Target, a DUF86 domain-containing protein: MPGRDRHCRTARSGRCRPHPDGSCAVAVSRRSVLDWLNDIIAWGERLEGHLAGVSYEGFLNDPKTQDAAAKCAEAIGVAANELAKLDPTLEARFPELQLGLAYRARNKLSHGYYMVEQQIVWTTVTISIPQTVAAARRAKYLF

Starting nanobody (VHH): QVQLVESGGGLVQPGRSLRLSCAASGYISDNSLMAWYRQAPGKQRELVASILKEGITFYADSVKGRFTISRDNGKNTVYLQMNSLKPEDTAVYYCNVILHDYWGQGTQVTVSS

Predicted starting complex, target first:
């Protein structure tokens, strides 16, 4: 039976880039619903840290913070999409999770949104994404 | 599909008040983030205020303390109460459901003596 190796996180599909030191198993790793929820929460906490003490005007004038926030939101959106595929009923049970919206945010970020629409990014990363993260924390109790 | 219609704009003198309304023709989830934006001629569109629910709001510094966003989920309506209006508030005001392509036509607000 194939082994599960939750430590290999170099690709969205759970595929590994093996190293000579054996840091990744040959067997196919499968990410659970709990694994994806934990990813959303962990990236959400990192996002909160990047935005701590940051004002709206400060964010608009700080490409470094913008990039850090975008990275976190992209990772959350990827995890949200994978979670939605793995358990299509989860969002109906936790409507504030809004997995589709988180994935939409990721798609806009990957299309170079950082040029013009940082005002939309601000409300997304300070209000919408935190709602998804809080809902992920609540959903985690079922697993 | 949701259509948004802004109303309540007009020409007013500085220091006066206006109340903008944004009515939706379809269902908008209580979990949707809604916002007011404005665009003055020759400038980029800027965020004015946003609301998820009562108590979870954001205001741009230029309007904080003067503008109040509110939401009536039972009527699918978002409001922007604009007090102590200044000439620099002159713009077309748009409402939007954040991260969706639902934009209205906008309503003109002109503040001049």
């Amino acid at each position: 039976m194939p082994g599960r190796d939750r430590h290999c996180r170099t690709a969205r599909s759970g595929r590994c880039r093996p190293h000579p030191d054996g840091s990744c198993a040959v067997a196919v790793s499968r990410r659970s619903v709990l694994d994806w929820l934990n990813d959303i929460i962990a990236w959400g906490e990192r996002l909160e840290g990047h935005l701590a003490g940051v004002s709206y005007e400060g964010f608009l004038n700080d490409p470094k913070t913008q990039d850090a926030a975008a990275k976190c939101a992209e990772a959350i959106g990827v995890a949200a999409n994978e979670l939605a595929k793995l358990d299509p009923t989860l969002e109906a049970r936790f409507p504030e999770l809004q997995l589709g919206l988180a994935y939409r945010a990721r798609n806009k970020l990957s299309h170079g949104y950082y040029m013009v629409e940082q005002q939309i990014v601000w409300t997304t990363v300070t209000i919408s994404i935190p709602q998804t993260v809080a809902a992920a924390r609540r959903a985690k109790y079922l697993f | 599909q949701v259509q948004l219609v802004e109303s309540g704009g007009g020409l007013v003198q500085p220091g006066r008040s206006l109340r903008l309304s944004c009515a939706a023709s379809g269902y908008i989830s209580d979990n949707s983030l809604m916002a007011w934006y404005r665009q003055a001629p020759g400038k980029q569109r800027e965020l004015v205020a946003s609301i998820l629910k009562e108590g979870i709001t954001f205001y741009a510094d230029s309007v904080k303390g003067r503008f109040t966003i509110s939401r009536d989920n039972g009527k699918n309506t978002v409001y922007l109460q604009m007090n102590s209006l200044k000439p620099e508030d002159t713009a077309v005001y748009y409402c939007n459901v954040i991260l969706h392509d639902y934009w209205g036509q906008g309503t003109q607000v002109t503040v001049s003596s």

The site is largely helical. Initially, binder L33, L47, L52 and F58 cover target Y56, Q119, W122, T123, I127 and Q131. In CDR3, I98 and L99 meet target L101, R104, A105, K108 and I120, while N31 in CDR1 rests on target loop residue Q98.

Numbering is sequential along each chain rather than by an antibody scheme, and residues belong to the binder unless marked as the target's. All complexes are modeled and all outcomes predicted, not measured. Each step is compared with the parent, the best design so far.

Step 1, N31→D in CDR1, ranks higher and becomes the parent. N31 lay against target Q98, whereas the aspartate forms a salt bridge with target R104. That pairing probably outweighs the nearby negative charge of target E91 and some packing lost by L52 and L99.

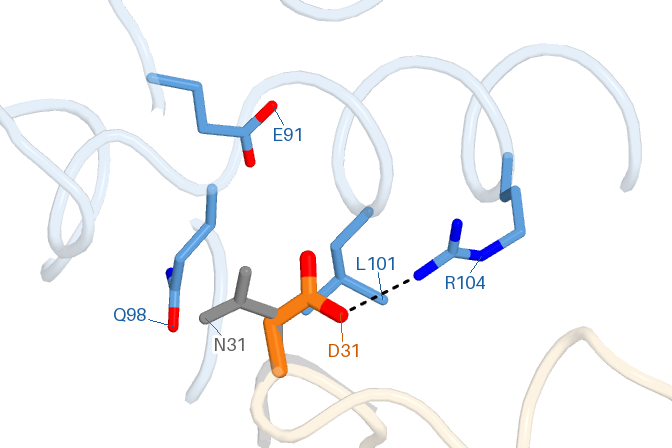
N31→D near target E91, Q98 and R104, with the old binder laid onto the new pose; close-ups show the old side chain gray, the new orange and target residues blue. Throughout, dashed lines are the polar contacts of just the one model drawn; some don't hold up in repeat predictions, and the text doesn't count them.

Step 2 combines L52→F and F58→H in CDR2 and ranks far lower. In the parent, which is kept, L52 touches target Q131 and F58 sits against target Y56, W122 and I127. The variant cannot be placed reliably. A polar histidine may suit that hydrophobic patch poorly, but the two effects cannot be separated here.

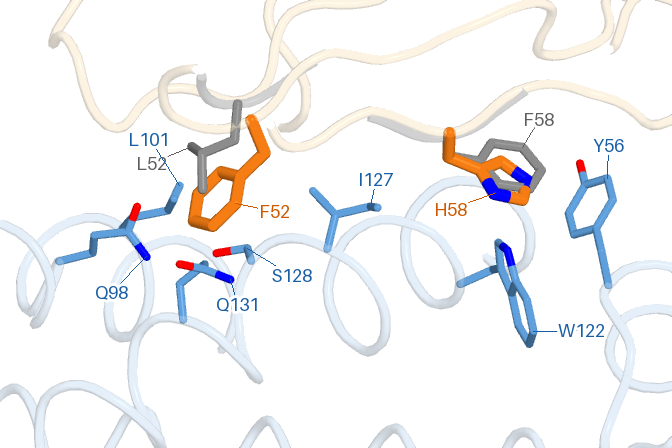
L52→F and F58→H laid onto the parent's pose, with target Y56, W122, I127 and Q131.

In step 3, F58→L with D101→Y in CDR3 also ranks far lower and is dropped. The replacements remove the ring beside target Y56 and W122 and the carboxylate paired with target K108. Either loss could matter, and no dependable model shows the new contacts.

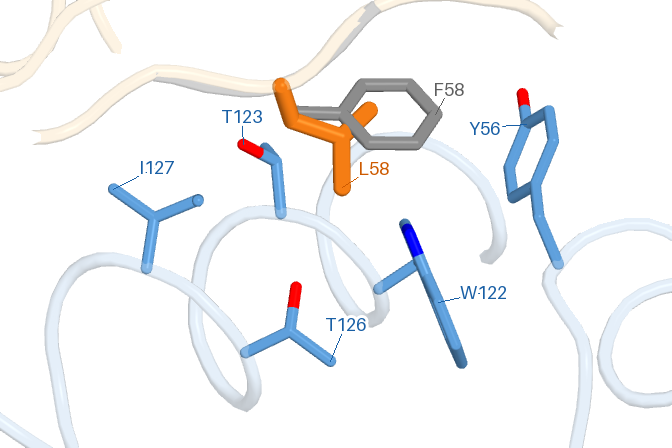
F58→L laid onto the parent's pose, with target Y56, W122 and I127.

Step 4 pairs S29→P in CDR1 with L99→F in CDR3, and the design ranks higher. L99 contacted target A105 and K108; the larger phenylalanine keeps both and reaches target R104, I120 and T124. Proline, like the serine, only grazes target R104, so the broader packing of F99 is the likelier contributor, though this step does not isolate it. Both replacements are carried forward.

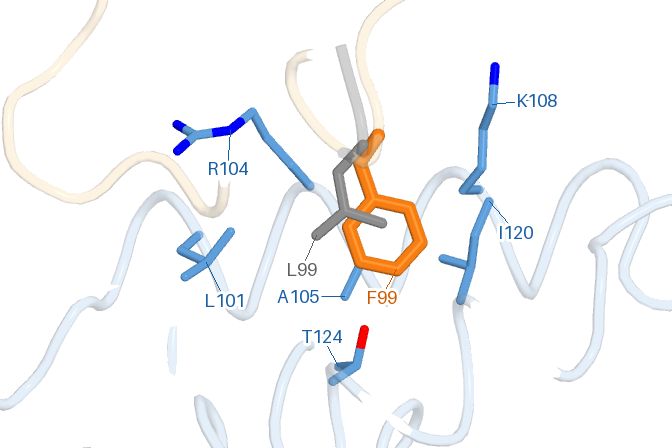
L99→F among target R104, A105, K108, I120 and T124.

With S50→G and L52→I in CDR2, step 5 ranks far below the parent, which stands. Glycine lacks the hydroxyl that hydrogen-bonded to target T123. The β-branched isoleucine meets target I127 in place of target Q98, S128 and Q131, and framework L47 loses its hold on target Q119. Any of these changes may contribute.

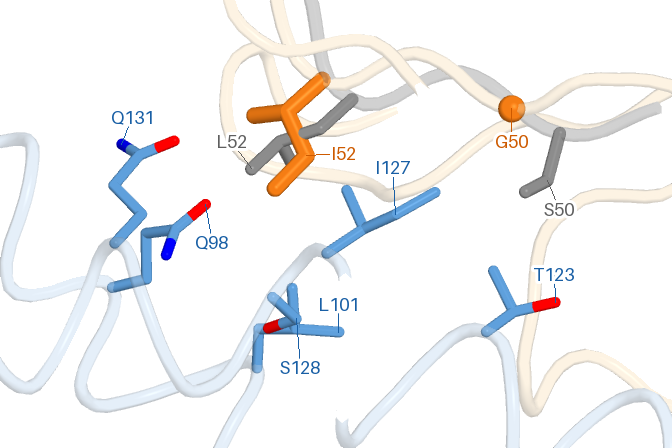
S50→G and L52→I with target Q98, T123, I127, S128 and Q131.

Step 6, L52→Y with H100→D in CDR3, ranks far lower and is discarded. In the parent, H100 lies against target R104 and hydrogen-bonds to it, while L52 fits among target Q98, S128 and Q131. Although aspartate might be expected to suit an arginine, no trustworthy pose emerges. Tyrosine's bulk or the loss of histidine's contacts could be responsible.

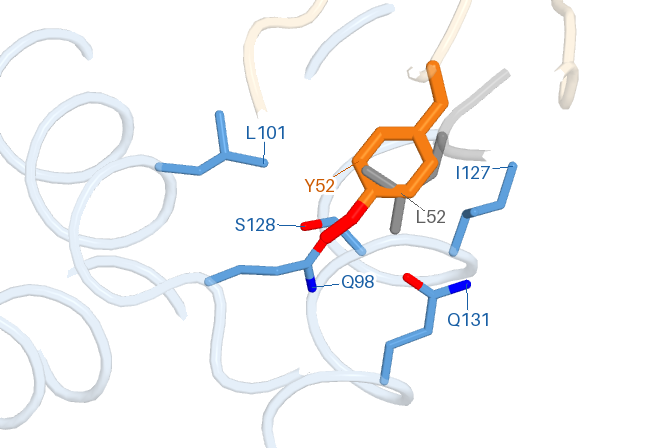
L52→Y with target Q98, I127, S128 and Q131.

F58→H alone, in step 7, ranks lower. Histidine keeps contact with target I127 but leaves target Y56 and W122, and the binder shifts. New hydrogen bonds from Y37 to target T123 and from R45 to target Y56 apparently do not make up for the lost aromatic packing. F58 stays.

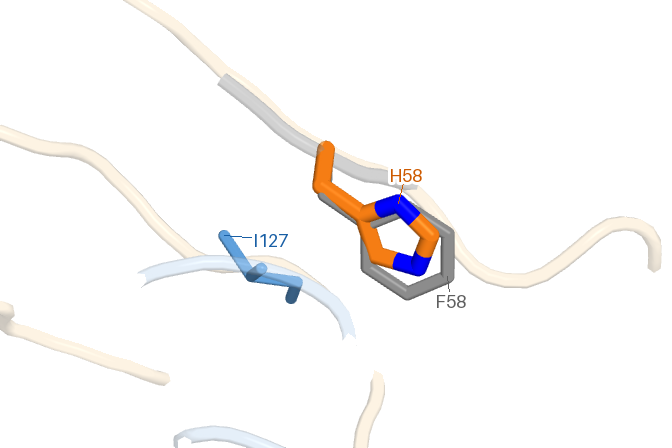
F58→H beside target I127, with the old binder laid onto the new pose.

Step 8 introduces K53→S and I56→S in CDR2 and ranks higher, giving a new parent. K53 formed a salt bridge with target E96, and I56 rested on target I127 and Q131. The serines merely brush target Q98 and I127, respectively. The contacts do not explain the gain.

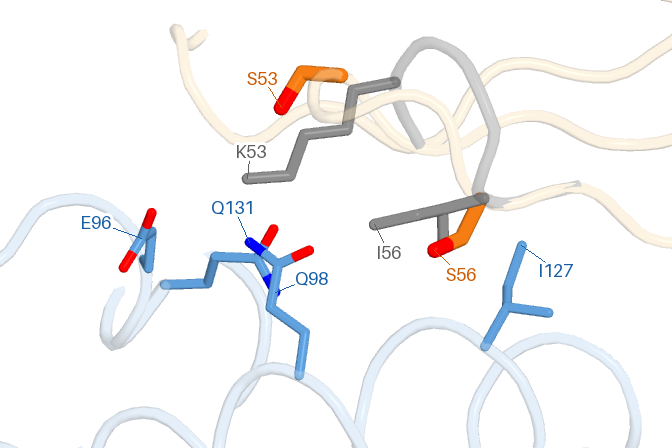
K53→S and I56→S with target E96, Q98, I127 and Q131.

The reversion F99→L, in step 9, ranks far lower. F99 spans target L101, R104, A105, K108, I120 and T124, whereas the leucine variant has no reliable placement. This single replacement shows that the parent depends on phenylalanine, probably because its ring fills the space between two helical stretches of the target. F99 is retained.

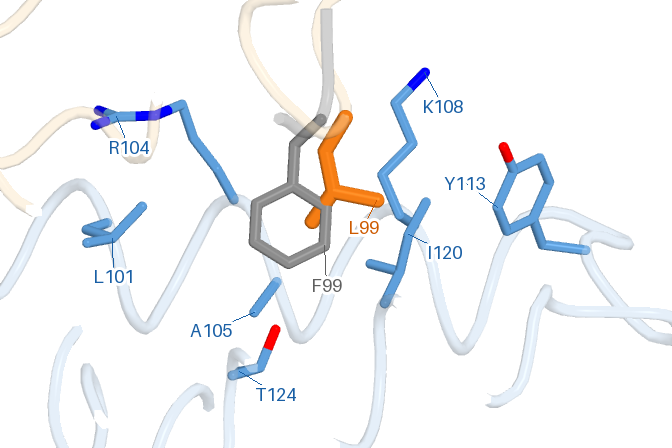
F99→L laid onto the parent's pose, with target R104, A105, K108, I120 and T124.

Step 10, L52→S, ranks about level with the parent, which is kept. Leucine contacts target Q98, I127, S128 and Q131, while serine only skims target I127 and Q131. The leucine's packing thus appears dispensable, perhaps because L33 gains contact with target S128, and S50 and I98 with target T123.

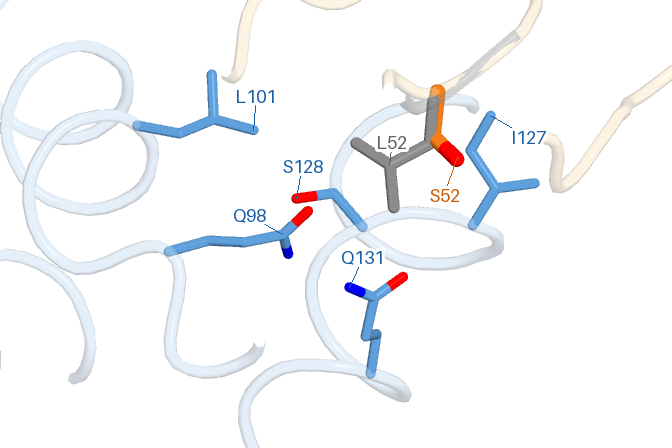
L52→S with target Q98, I127, S128 and Q131.

In step 11, D31→Q ranks higher and is carried forward. The aspartate contacted target Q98 and L101 and paired with target R104, but sat near target E91. Glutamine lies against target P95 and Q98 and makes a backbone hydrogen bond with target R104. A neutral side chain longer than asparagine plausibly keeps this region engaged without charge repulsion, making the salt bridge unnecessary.

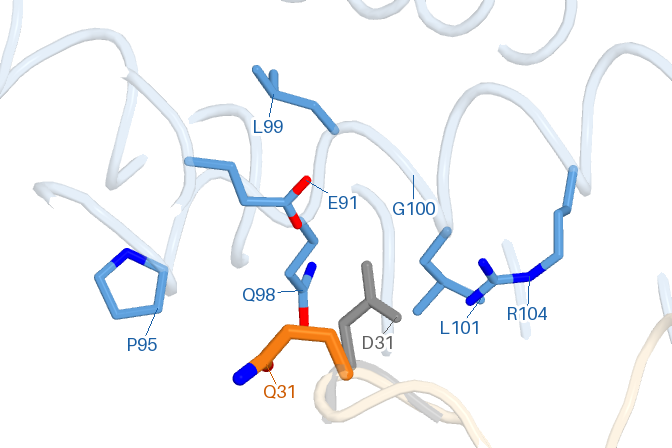
D31→Q with target E91, P95, Q98, L101 and R104.

Step 12 makes L52→F on its own and ranks far lower, so leucine remains. The ring meets target L101 and I127 but gives up target Q98, S128 and Q131. The binder moves, breaking the backbone hydrogen bonds between Q31 and target R104 and between L47 and target Q119. In this background, the added bulk seems to disturb distant parts of the interface.

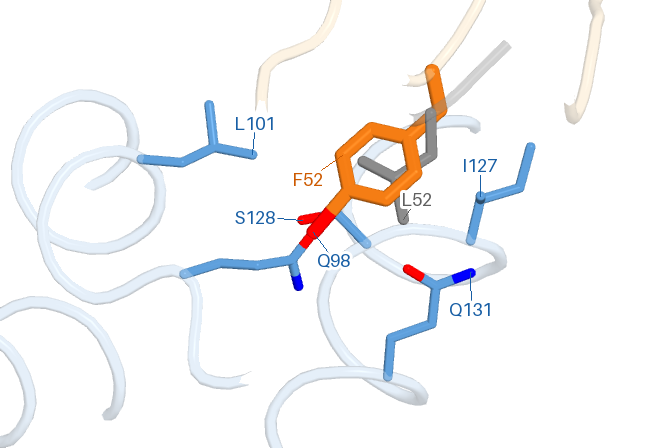
L52→F with target Q98, L101, I127, S128 and Q131.

When L52→F is joined by D101→S in step 13, the rank is essentially unchanged and the parent stays. F52 now keeps the leucine's partners and adds target L101. S101 loses the salt bridge to target K108 and L47 leaves target Q119, while Q31 gains hydrogen bonds to target E91 and the backbone of target L99 and G100. Comparison with step 12 suggests that D101→S lets the binder accommodate the ring, though how is unclear.

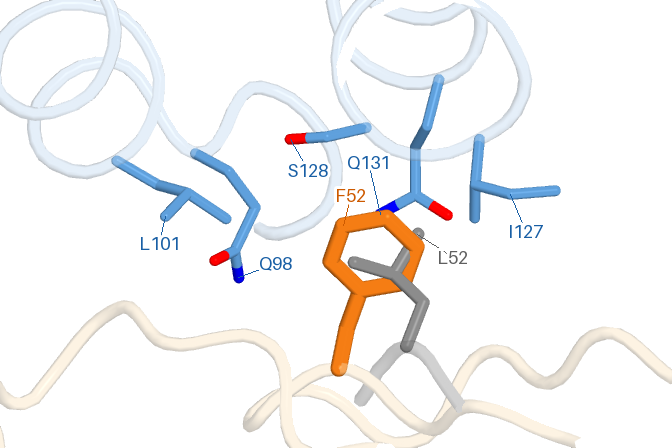
L52→F in the double replacement, with target Q98, L101, I127, S128 and Q131.

Step 14, S32→A in CDR1, ranks far lower and is not kept. Serine makes only glancing contact with target L101, and alanine has no lasting partner, so direct contacts do not account for the drop. However, P29 and Q31 lose their interactions with target R104, and L33 leaves target T123. The hydroxyl may therefore help shape CDR1.

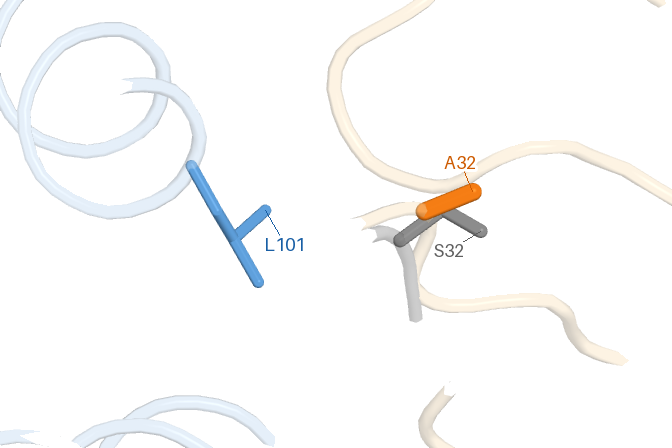
S32→A beside target L101.

Step 15 restores two starting residues, P29→S and Q31→N, and ranks far lower, leaving the parent in place. Serine exchanges proline's packing against target R104 for a hydrogen bond. Asparagine keeps the contacts with target Q98 and R104, adds a hydrogen bond to target E91, and bonds to the backbone of target P95 instead of resting against that residue. Lost packing or greater loop flexibility may outweigh the added bonds, but neither replacement is isolated.

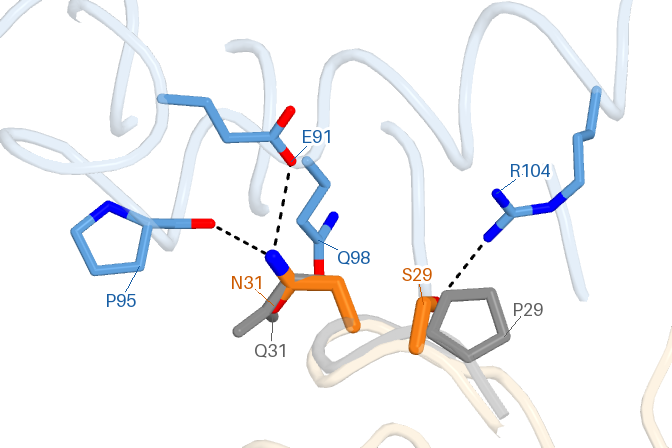
P29→S and Q31→N with target E91, P95, Q98 and R104.

The best design overall comes from step 11. It carries S29→P, N31→Q, K53→S, I56→S and L99→F, ranks far higher than the start, and has a confidently predicted interface.

Final sequence: QVQLVESGGGLVQPGRSLRLSCAASGYIPDQSLMAWYRQAPGKQRELVASILSEGSTFYADSVKGRFTISRDNGKNTVYLQMNSLKPEDTAVYYCNVIFHDYWGQGTQVTVSS

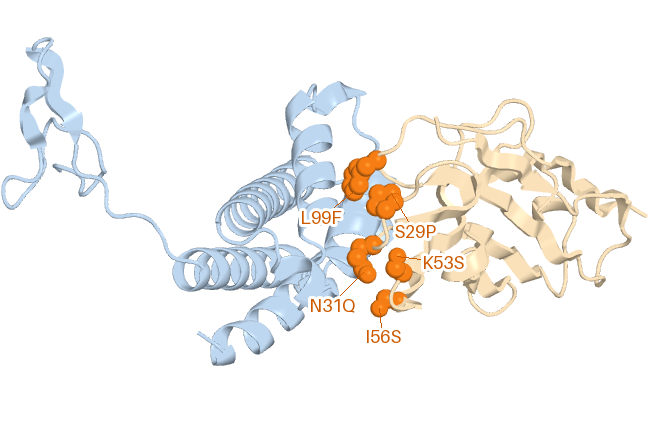
The final complex, with the target pale blue, the binder pale orange and side chains that differ from the start as orange spheres.

The predictions favor a binder anchored by two phenylalanines: F99 among target R104, A105, K108, I120 and T124, and F58 against target Y56, W122 and I127. In CDR1 they favor neutral glutamine at 31 and serine at 32, alongside proline at 29. Small polar serines at 53 and 56 are preferred as a pair. Supporting contacts join L47 to target Q119, S50 to target T123 and D101 to target K108, although that salt bridge can be spared when F52 is present.

Position 52 accepts leucine or serine, while an aromatic ring there holds its rank only together with D101→S. The other choices to avoid are histidine at 58, leucine at 99 and alanine at 32, along with the pairs G50/I52, Y52/D100, L58/Y101 and S29/N31.